# Fitting an antibody to the loops of an HNH endonuclease

How does a binder hold a surface that is partly greasy, partly charged and largely made of loops? This site on an HNH endonuclease from Bacillaceae mixes hydrophobic side chains and exposed backbone with arginines and glutamates. A binder has to cover the first while supplying partners for the polar groups it takes away from water.

Target sequence: MMKATLPYRSVEYLDNRISRYSMKMGKCEITGMDLPASEVHCHHYMPKQLGGTDQFHNLRIVHKDVHRLIHHTDDEKVRILLRQYKINASQLEKINRYREQCRLRSIEQS

Starting antibody Fv: VH: QVQLQQSGPELVRPGASVKISCKASGYTDEPFLMNWVKQRPGQGLEWIGWINDDGGKTKYNEKFKGKATLTVDKSSSTAFMQLSSLTSEDSAVYFCATLPWGRSSYWGQGTTVTVSS VL: DIVMTQAAFSNPVTLGTSASISCRSSKSLVQKNQLTELYWYLQRPGQSPQLLIYRVSKRASGVPDRFSGSGSGTDFALRISRVEAEDVGVYYCGQTLGIPYTFGTGTKLELK

The two are predicted to dock like this:
Amino acid sequence: MMKATLPYRSVEYLDNRISRYSMKMGKCEITGMDLPASEVHCHHYMPKQLGGTDQFHNLRIVHKDVHRLIHHTDDEKVRILLRQYKINASQLEKINRYREQCRLRSIEQS
Amino acid sequence: QVQLQQSGPELVRPGASVKISCKASGYTDEPFLMNWVKQRPGQGLEWIGWINDDGGKTKYNEKFKGKATLTVDKSSSTAFMQLSSLTSEDSAVYFCATLPWGRSSYWGQGTTVTVSS
Amino acid sequence: DIVMTQAAFSNPVTLGTSASISCRSSKSLVQKNQLTELYWYLQRPGQSPQLLIYRVSKRASGVPDRFSGSGSGTDFALRISRVEAEDVGVYYCGQTLGIPYTFGTGTKLELK
């Protein structure tokens, strides 16, 4: 399952990922959409280069394409994903908070 | 709204140590970096280092290694800075701050440390 | 260490006019993802610094639109249109591209 598909991750990460997914009712923390196992990504709020850990409160459960919105630097691809998933202003605010914590440019459509 | 409340002023003797606290309130349950900044009277700002409240990782300005020690107590949302082997050069106002990677940066009110013989 | 250079004083300004404050870094502040890690702070008399501008030109939360930032690479400016009495203080530029993080020496804004 999720643990079996991530062999390079710590036991703490895998356990906390499952726990967070369950606490969030299997839904993306940004969009609220249901997340089948094959589409679940787990984002580190504080990046490891800034000392972020695999602890529960540092993990966020998101859709794989929402995770791409958090990290992607290509404006055209970002615009396509924003349109594809009909990201509203409140959701964009959350995405931009995560992007800023990763030292990435905020998406300007707001 | 994030607020940073620092401990009160300190009058200390040369050679002593002092520990300054910085209590964060108003945060959601998200990890952050707490930075420490020194300002001597009539002078500019000098970065000391930061501590991550998630795993306790630190980064220091080389100038302050051995002088400053940063710690955090996650259960009380309080960061600490200990200054050791104090000299008159350590007399300053010390701020805790969340330096920006985005649209917000919060600063404590400052803690005055006076090293006097 | 990245050195941030500012003049100690701006030209005194009349209320309601504009002011400009310059900052120069000893190396480019552009990071790998092409963002520029230059920030502006205001320290009013007796107060803690407060963030005004992040990443060259973006206003921090709650900062009036009369504050604007510009520049690229190593040369940066903060512009204040319609200066008000509450704008008096010392303005610092700062960088977070490299450790140690560093600040300029500050530019004091004074009214005529």

The prefixes H: and L: mark the antibody's heavy and light chains, and residues without a prefix belong to the target. Numbering runs sequentially along each chain. All structures and binding outcomes here are computer predictions, not measurements.

At the start, the heavy chain lies against the loop carrying Tyr45, Met46, Leu50 and Gly51, while the light chain gathers around Arg103, Leu104 and Arg105. Each mutant is built from the reference, meaning the best design so far, and compared with it.

## H:Trp101Phe

What happens when this CDR-H3 tryptophan becomes a smaller aromatic residue?

Result: Predicted binding is unchanged. The tryptophan rests against Arg103, and phenylalanine keeps that contact while also reaching Leu50. Elsewhere, H:Asp54 lets go of His57, and L:Arg55 moves away from the like charge of Arg103. Either ring seems able to cover this patch, and the starting design remains the reference.

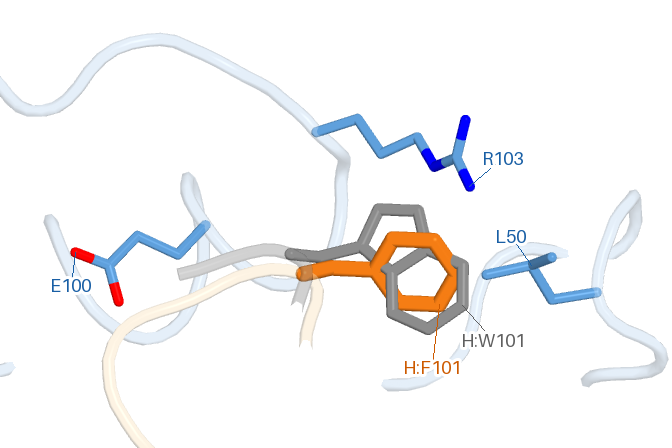
H:Trp101Phe beside Leu50, Glu100 and Arg103, with the old side chain in gray, the new one in orange and target residues in blue. In every panel, a dashed line is a polar contact in that particular model; the text follows the consensus of the predictions, so the two can differ.

## L:Leu35Tyr

How does tyrosine fare in place of this CDR-L1 leucine?

Result: The mutation is predicted to be harmful. Leucine lies against Leu104 and Arg105, whereas the tyrosine mutant cannot be placed reliably on the target. A long, rigid ring may be too much to fit beside this loop. The leucine stays.

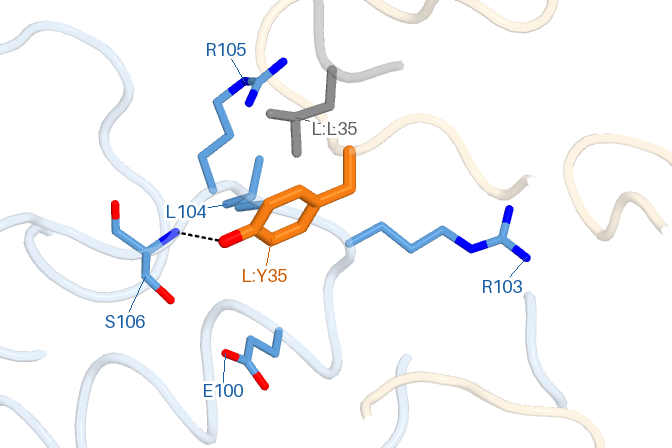
L:Leu35Tyr with Glu100, Arg103, Leu104, Arg105 and Ser106.

## H:Leu33Trp and H:Trp101Asp

What follows from a tryptophan in CDR-H1 together with an aspartate in CDR-H3?

Result: Predicted binding is greatly reduced, and the pair is dropped. In the reference, H:Leu33 touches Met46 and Leu50, and H:Trp101 covers Arg103. The mutant has no dependable binding geometry. The added bulk could crowd the Met46 loop, or the aspartate could be a poor substitute for a broad ring, but the two effects cannot be separated.

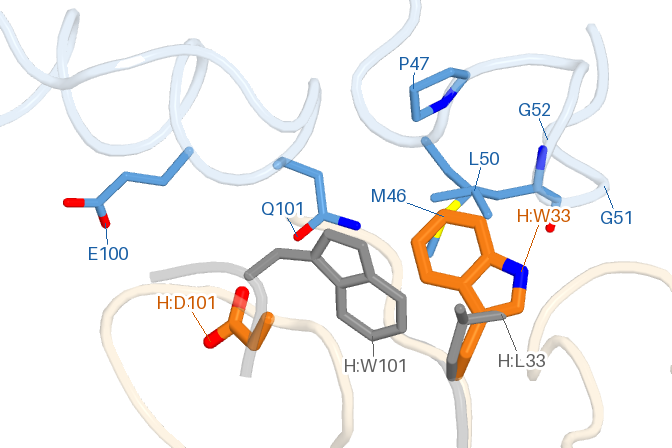
H:Leu33Trp and H:Trp101Asp, overlaid on the earlier design's pose, near Met46, Pro47, Leu50, Glu100 and Gln101.

## L:Glu37His

What does exchanging this CDR-L1 acid for histidine do?

Result: The exchange is predicted to be harmless, though it brings no gain and is not kept. Glutamate forms a salt bridge with Arg103, while histidine hydrogen-bonds to that arginine and still lies against it. L:Arg55 loses both its backbone hydrogen bond to Leu104 and its unfavorable closeness to Arg103. A polar partner without a negative charge appears sufficient here.

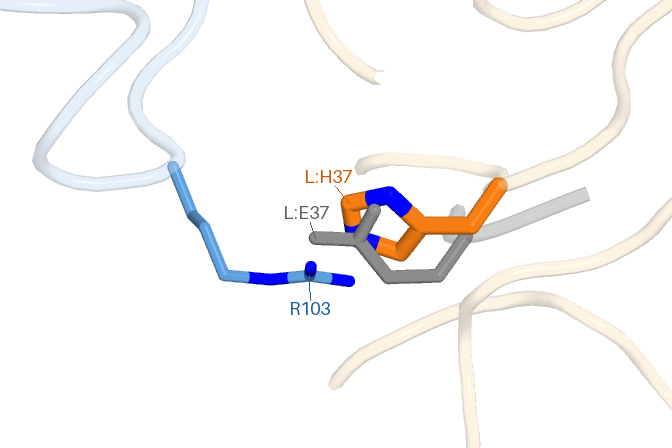
L:Glu37His next to Arg103.

## H:Leu33Thr and L:Asn33Leu

How does the design respond to threonine in CDR-H1 and leucine in CDR-L1?

Result: Together they are predicted to be very harmful, so neither is retained. H:Leu33 normally meets Met46 and Leu50, while L:Asn33 touches Leu104 and hydrogen-bonds to the backbone of Arg103. No convincing complex emerges for the mutant. Threonine offers less hydrophobic surface, and leucine cannot make the asparagine's side-chain hydrogen bond, so either might contribute.

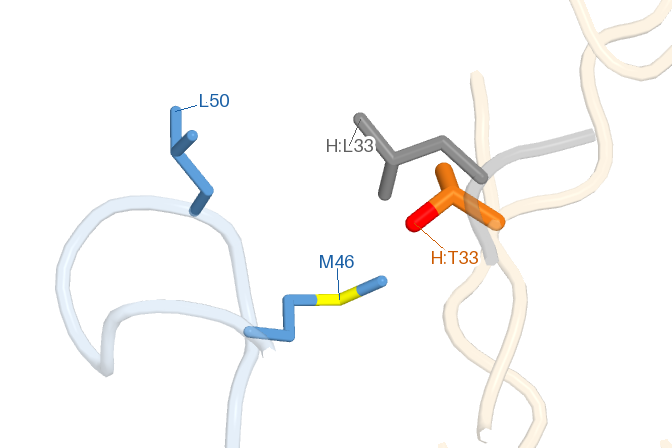
H:Leu33Thr, one of the two mutations, near Met46 and Leu50.

## H:Leu33Asn

What if the same CDR-H1 leucine becomes asparagine, with nothing else altered?

Result: Predicted binding is improved, and this mutant becomes the reference. Leucine's hydrophobic contacts with Met46 and Leu50 give way to a hydrogen bond with the Leu50 backbone. Asparagine is similar to leucine in shape, but its amide can pair with an exposed peptide group, which plausibly explains the gain.

The neighbors adjust too. H:Lys57 gains a hydrogen bond to the Lys48 backbone and H:Asp54 settles against Gln55. Meanwhile H:Asn52 gives up its bond to the Leu50 backbone, and H:Asp54 loses those to His57 and the Thr53 backbone. Where the hydrogen bonds sit may matter more than how many there are.

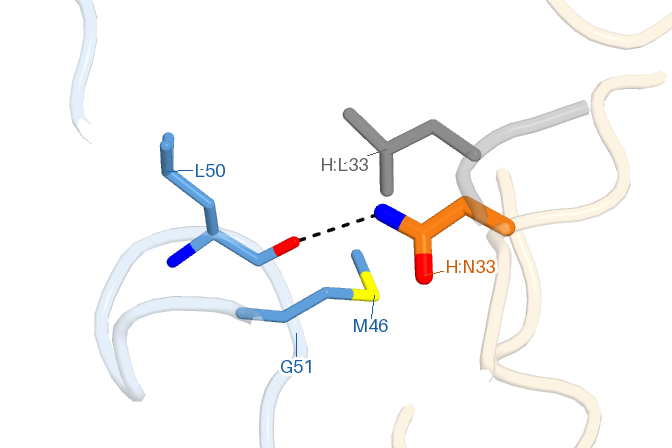
H:Leu33Asn with Met46, Leu50 and Gly51.

## H:Trp101Phe with H:Asn33 in place

How does phenylalanine in CDR-H3 behave in this new background?

Result: Once again, predicted binding is unchanged. Tryptophan now touches both Leu50 and Arg103, and phenylalanine does the same. The larger ring system seems to add nothing essential, and the reference stands.

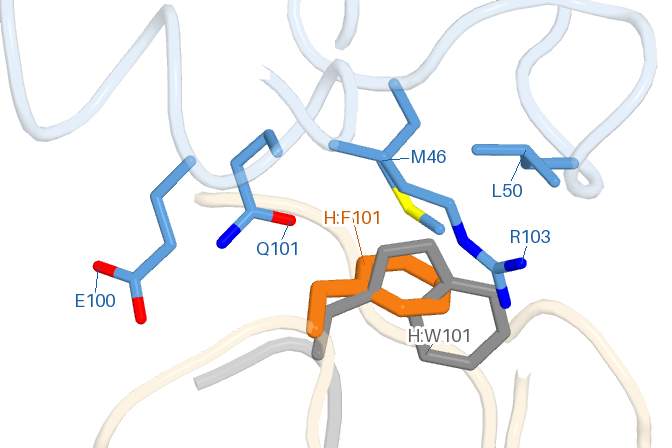
H:Trp101Phe among Met46, Leu50, Glu100, Gln101 and Arg103.

## H:Pro100Leu

What is the effect of replacing this CDR-H3 proline with leucine?

Result: The mutation is predicted to be harmless, but is not adopted. Neither residue makes a lasting contact with the target, although the adjacent H:Trp101 loses touch with Leu50. Extra hydrophobic surface probably earns nothing where it has no partner.

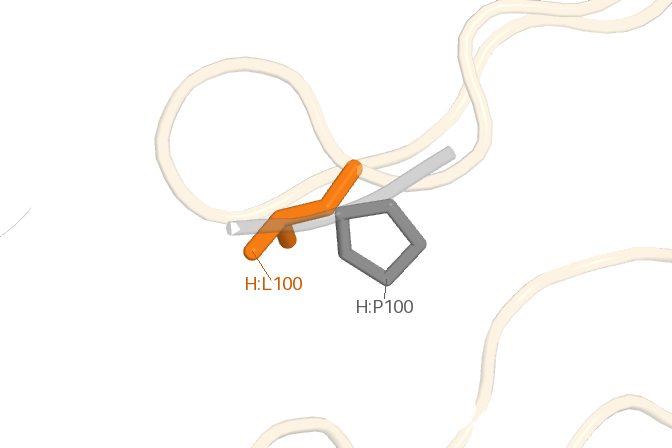
H:Pro100Leu, with no target residue close enough to be drawn.

## L:Asn33Leu and L:Glu37Lys

What comes of putting both leucine and lysine into CDR-L1?

Result: Predicted binding is sharply reduced, and both are discarded. In the reference, L:Asn33 lies against Leu104 and L:Glu37 pairs with Arg103, but the mutant's position on the target is uncertain. Lysine would face the arginine with a like charge, a plausible penalty that histidine largely avoids. However, L:Asn33Leu also appears in an earlier harmful pair, so the charge reversal cannot be singled out.

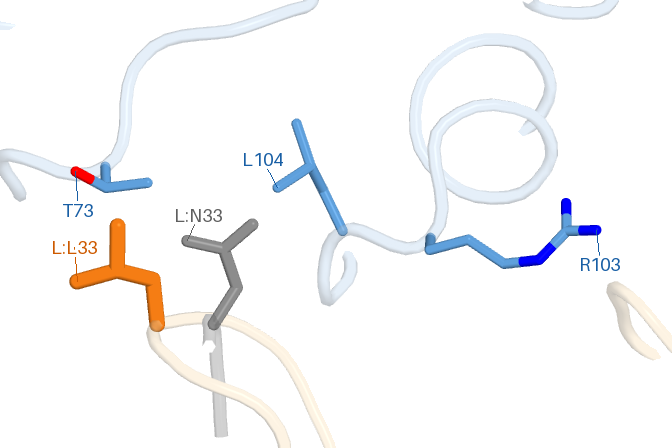
L:Asn33Leu, one of the two mutations, near Thr73, Arg103 and Leu104.

## H:Trp50Met

How does a flexible methionine compare with this CDR-H2 tryptophan?

Result: Predicted binding holds level, and the tryptophan stays. Its ring covers Leu50 and Gly51, whereas methionine only grazes Leu50. New contacts may make up the difference: H:Lys57 reaches Thr53, and H:Trp101 meets Tyr45 and hydrogen-bonds to the Gln101 backbone.

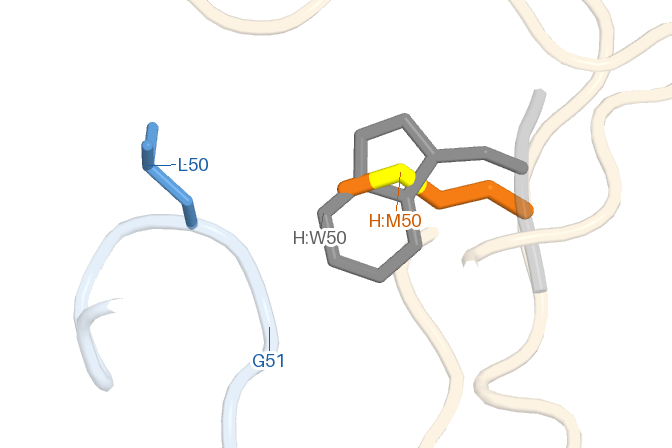
H:Trp50Met beside Leu50 and Gly51.

## H:Asn52Val and H:Lys57Thr

What happens when two CDR-H2 residues become short, branched ones?

Result: The combination is predicted to be strongly harmful and is left behind. Both original residues lie against Gly51, with H:Asn52 hydrogen-bonding to its backbone and H:Lys57 to that of Lys48. The mutant yields no trustworthy arrangement. Valine has no polar side chain and threonine lacks lysine's reach, so the hold on this loop may be lost, though neither mutation is tested alone.

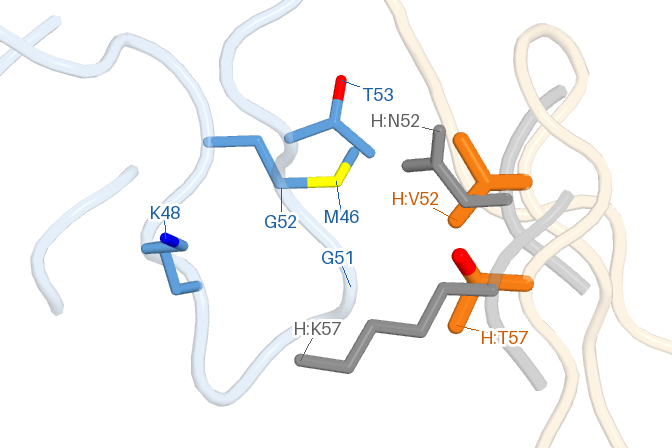
H:Asn52Val and H:Lys57Thr with Met46, Lys48, Gly51, Gly52 and Thr53.

## H:Phe32Leu

What does trading this CDR-H1 ring for leucine do?

Result: Predicted binding is reduced, so phenylalanine remains. Both side chains merely brush Met46, and L:Gln34 even gains a hydrogen bond to the Arg105 backbone. The contacts do not explain the loss. The ring may help to shape its own loop.

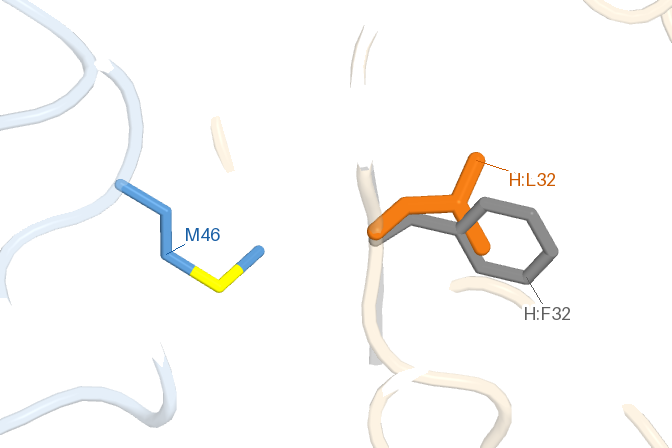
H:Phe32Leu near Met46.

## L:Leu35Val

How does valine fare at the CDR-L1 position where tyrosine was tried?

Result: This mutation is predicted to be helpful and joins the reference. Leucine touches Arg103, Leu104 and Arg105, while valine keeps only the first two. Hydrogen bonds appear elsewhere, from L:Gln34 to the Arg105 backbone, from the L:Leu97 backbone to Arg103, and from H:Trp101 to the Gln101 backbone. Taken with the tyrosine result, this suggests that a compact side chain lets the target loop settle closer.

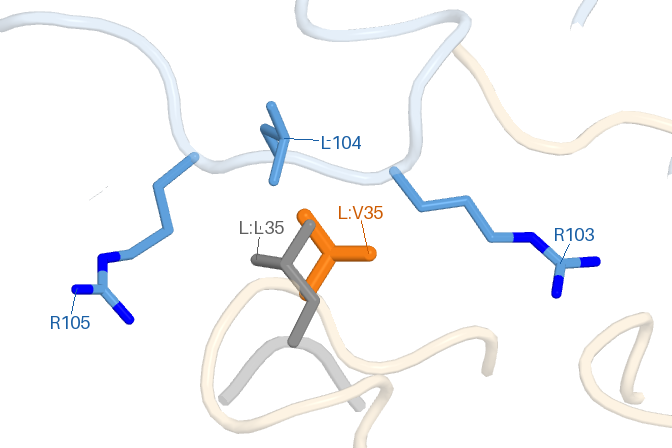
L:Leu35Val with Arg103, Leu104 and Arg105.

## H:Trp101Phe and H:Gly102Pro

What if the CDR-H3 phenylalanine comes with a proline next door?

Result: Predicted binding is improved, and both mutations pass into the reference. Tryptophan at this stage touches Met46, Leu50 and Gln101, hydrogen-bonding to the last. Phenylalanine gives up those bonds and Leu50, resting on Tyr45, Met46, Pro47 and Gln101. Proline sits against Glu100, which glycine hardly reaches, while the L:Leu97 backbone loses its bond to Arg103.

Proline may stiffen the loop in a way that seats the ring well. Phenylalanine alone makes no difference in earlier backgrounds, but proline is never tested alone, so the credit belongs to the pair.

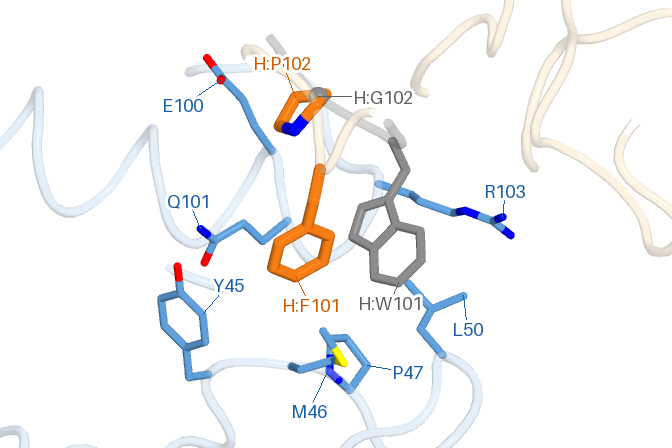
H:Trp101Phe and H:Gly102Pro with Tyr45, Met46, Pro47, Leu50, Glu100, Gln101 and Arg103.

## L:Leu97Val

What does shortening this CDR-L3 leucine do?

Result: The change is predicted to be harmful and is not kept. Both residues make only glancing contact with Arg103. H:Glu30 gains a salt bridge with Arg60, and L:Gln34 and L:Val35 add contacts with Arg103, but H:Phe101 comes away from Tyr45, Met46 and Pro47. The cost may therefore be indirect, with lost aromatic packing outweighing the gains.

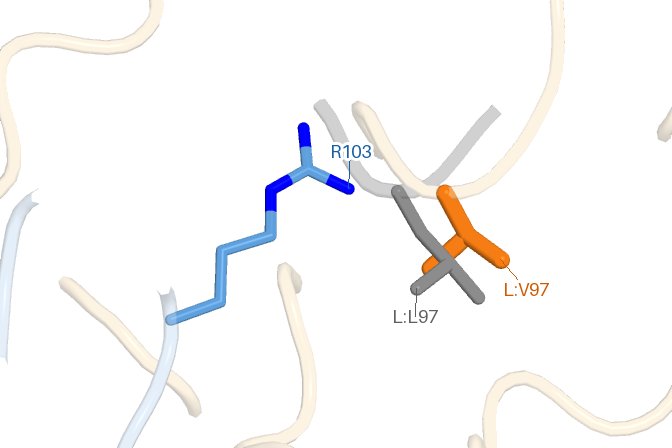
L:Leu97Val beside Arg103.

## The resulting design

The best design carries H:Leu33Asn, H:Trp101Phe, H:Gly102Pro and L:Leu35Val. Its predicted binding is greatly improved over the start, and its interface is modelled with confidence.

Final sequence: VH: QVQLQQSGPELVRPGASVKISCKASGYTDEPFNMNWVKQRPGQGLEWIGWINDDGGKTKYNEKFKGKATLTVDKSSSTAFMQLSSLTSEDSAVYFCATLPFPRSSYWGQGTTVTVSS VL: DIVMTQAAFSNPVTLGTSASISCRSSKSLVQKNQVTELYWYLQRPGQSPQLLIYRVSKRASGVPDRFSGSGSGTDFALRISRVEAEDVGVYYCGQTLGIPYTFGTGTKLELK

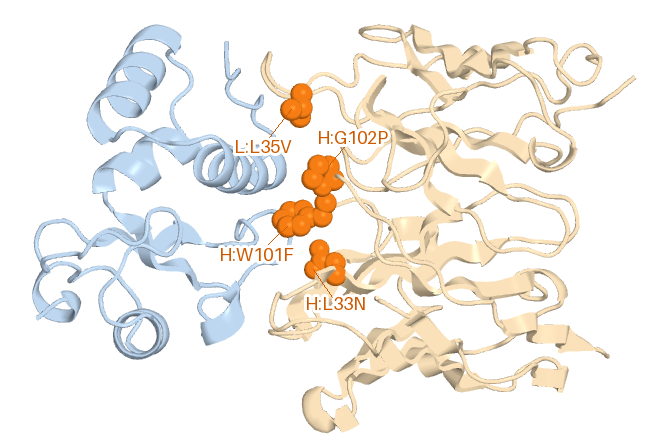
The whole final complex, with the target in pale blue, the binder in pale orange and side chains that differ from the start as orange spheres.

## What does this target want from a binder?

Along the loop from Lys48 to Gly51, the predictions favor polar side chains that reach the backbone, as H:Asn33, H:Asn52 and H:Lys57 do. Around Tyr45, Met46 and Pro47 they favor an aromatic ring, H:Phe101, paired with H:Pro102 against Glu100. Nearby, H:Pro31 also covers Tyr45, and H:Arg103 forms salt bridges with Glu93 and Glu100.

At the target's Arg103 and Leu104, the predictions favor a small hydrophobic residue, L:Val35, with glutamate or histidine at L:37. L:Gln34 and the backbones of L:Asn33 and L:Thr96 add hydrogen bonds to Arg105 and Arg103.

The predictions argue against a bulky ring at L:35 and against trimming H:Phe32 or L:Leu97, even though both scarcely touch the target. They also discourage removing the polar groups of CDR-H2 or CDR-L1, putting an acid at H:101, or facing Arg103 with lysine, though these cautions rest on paired mutations only.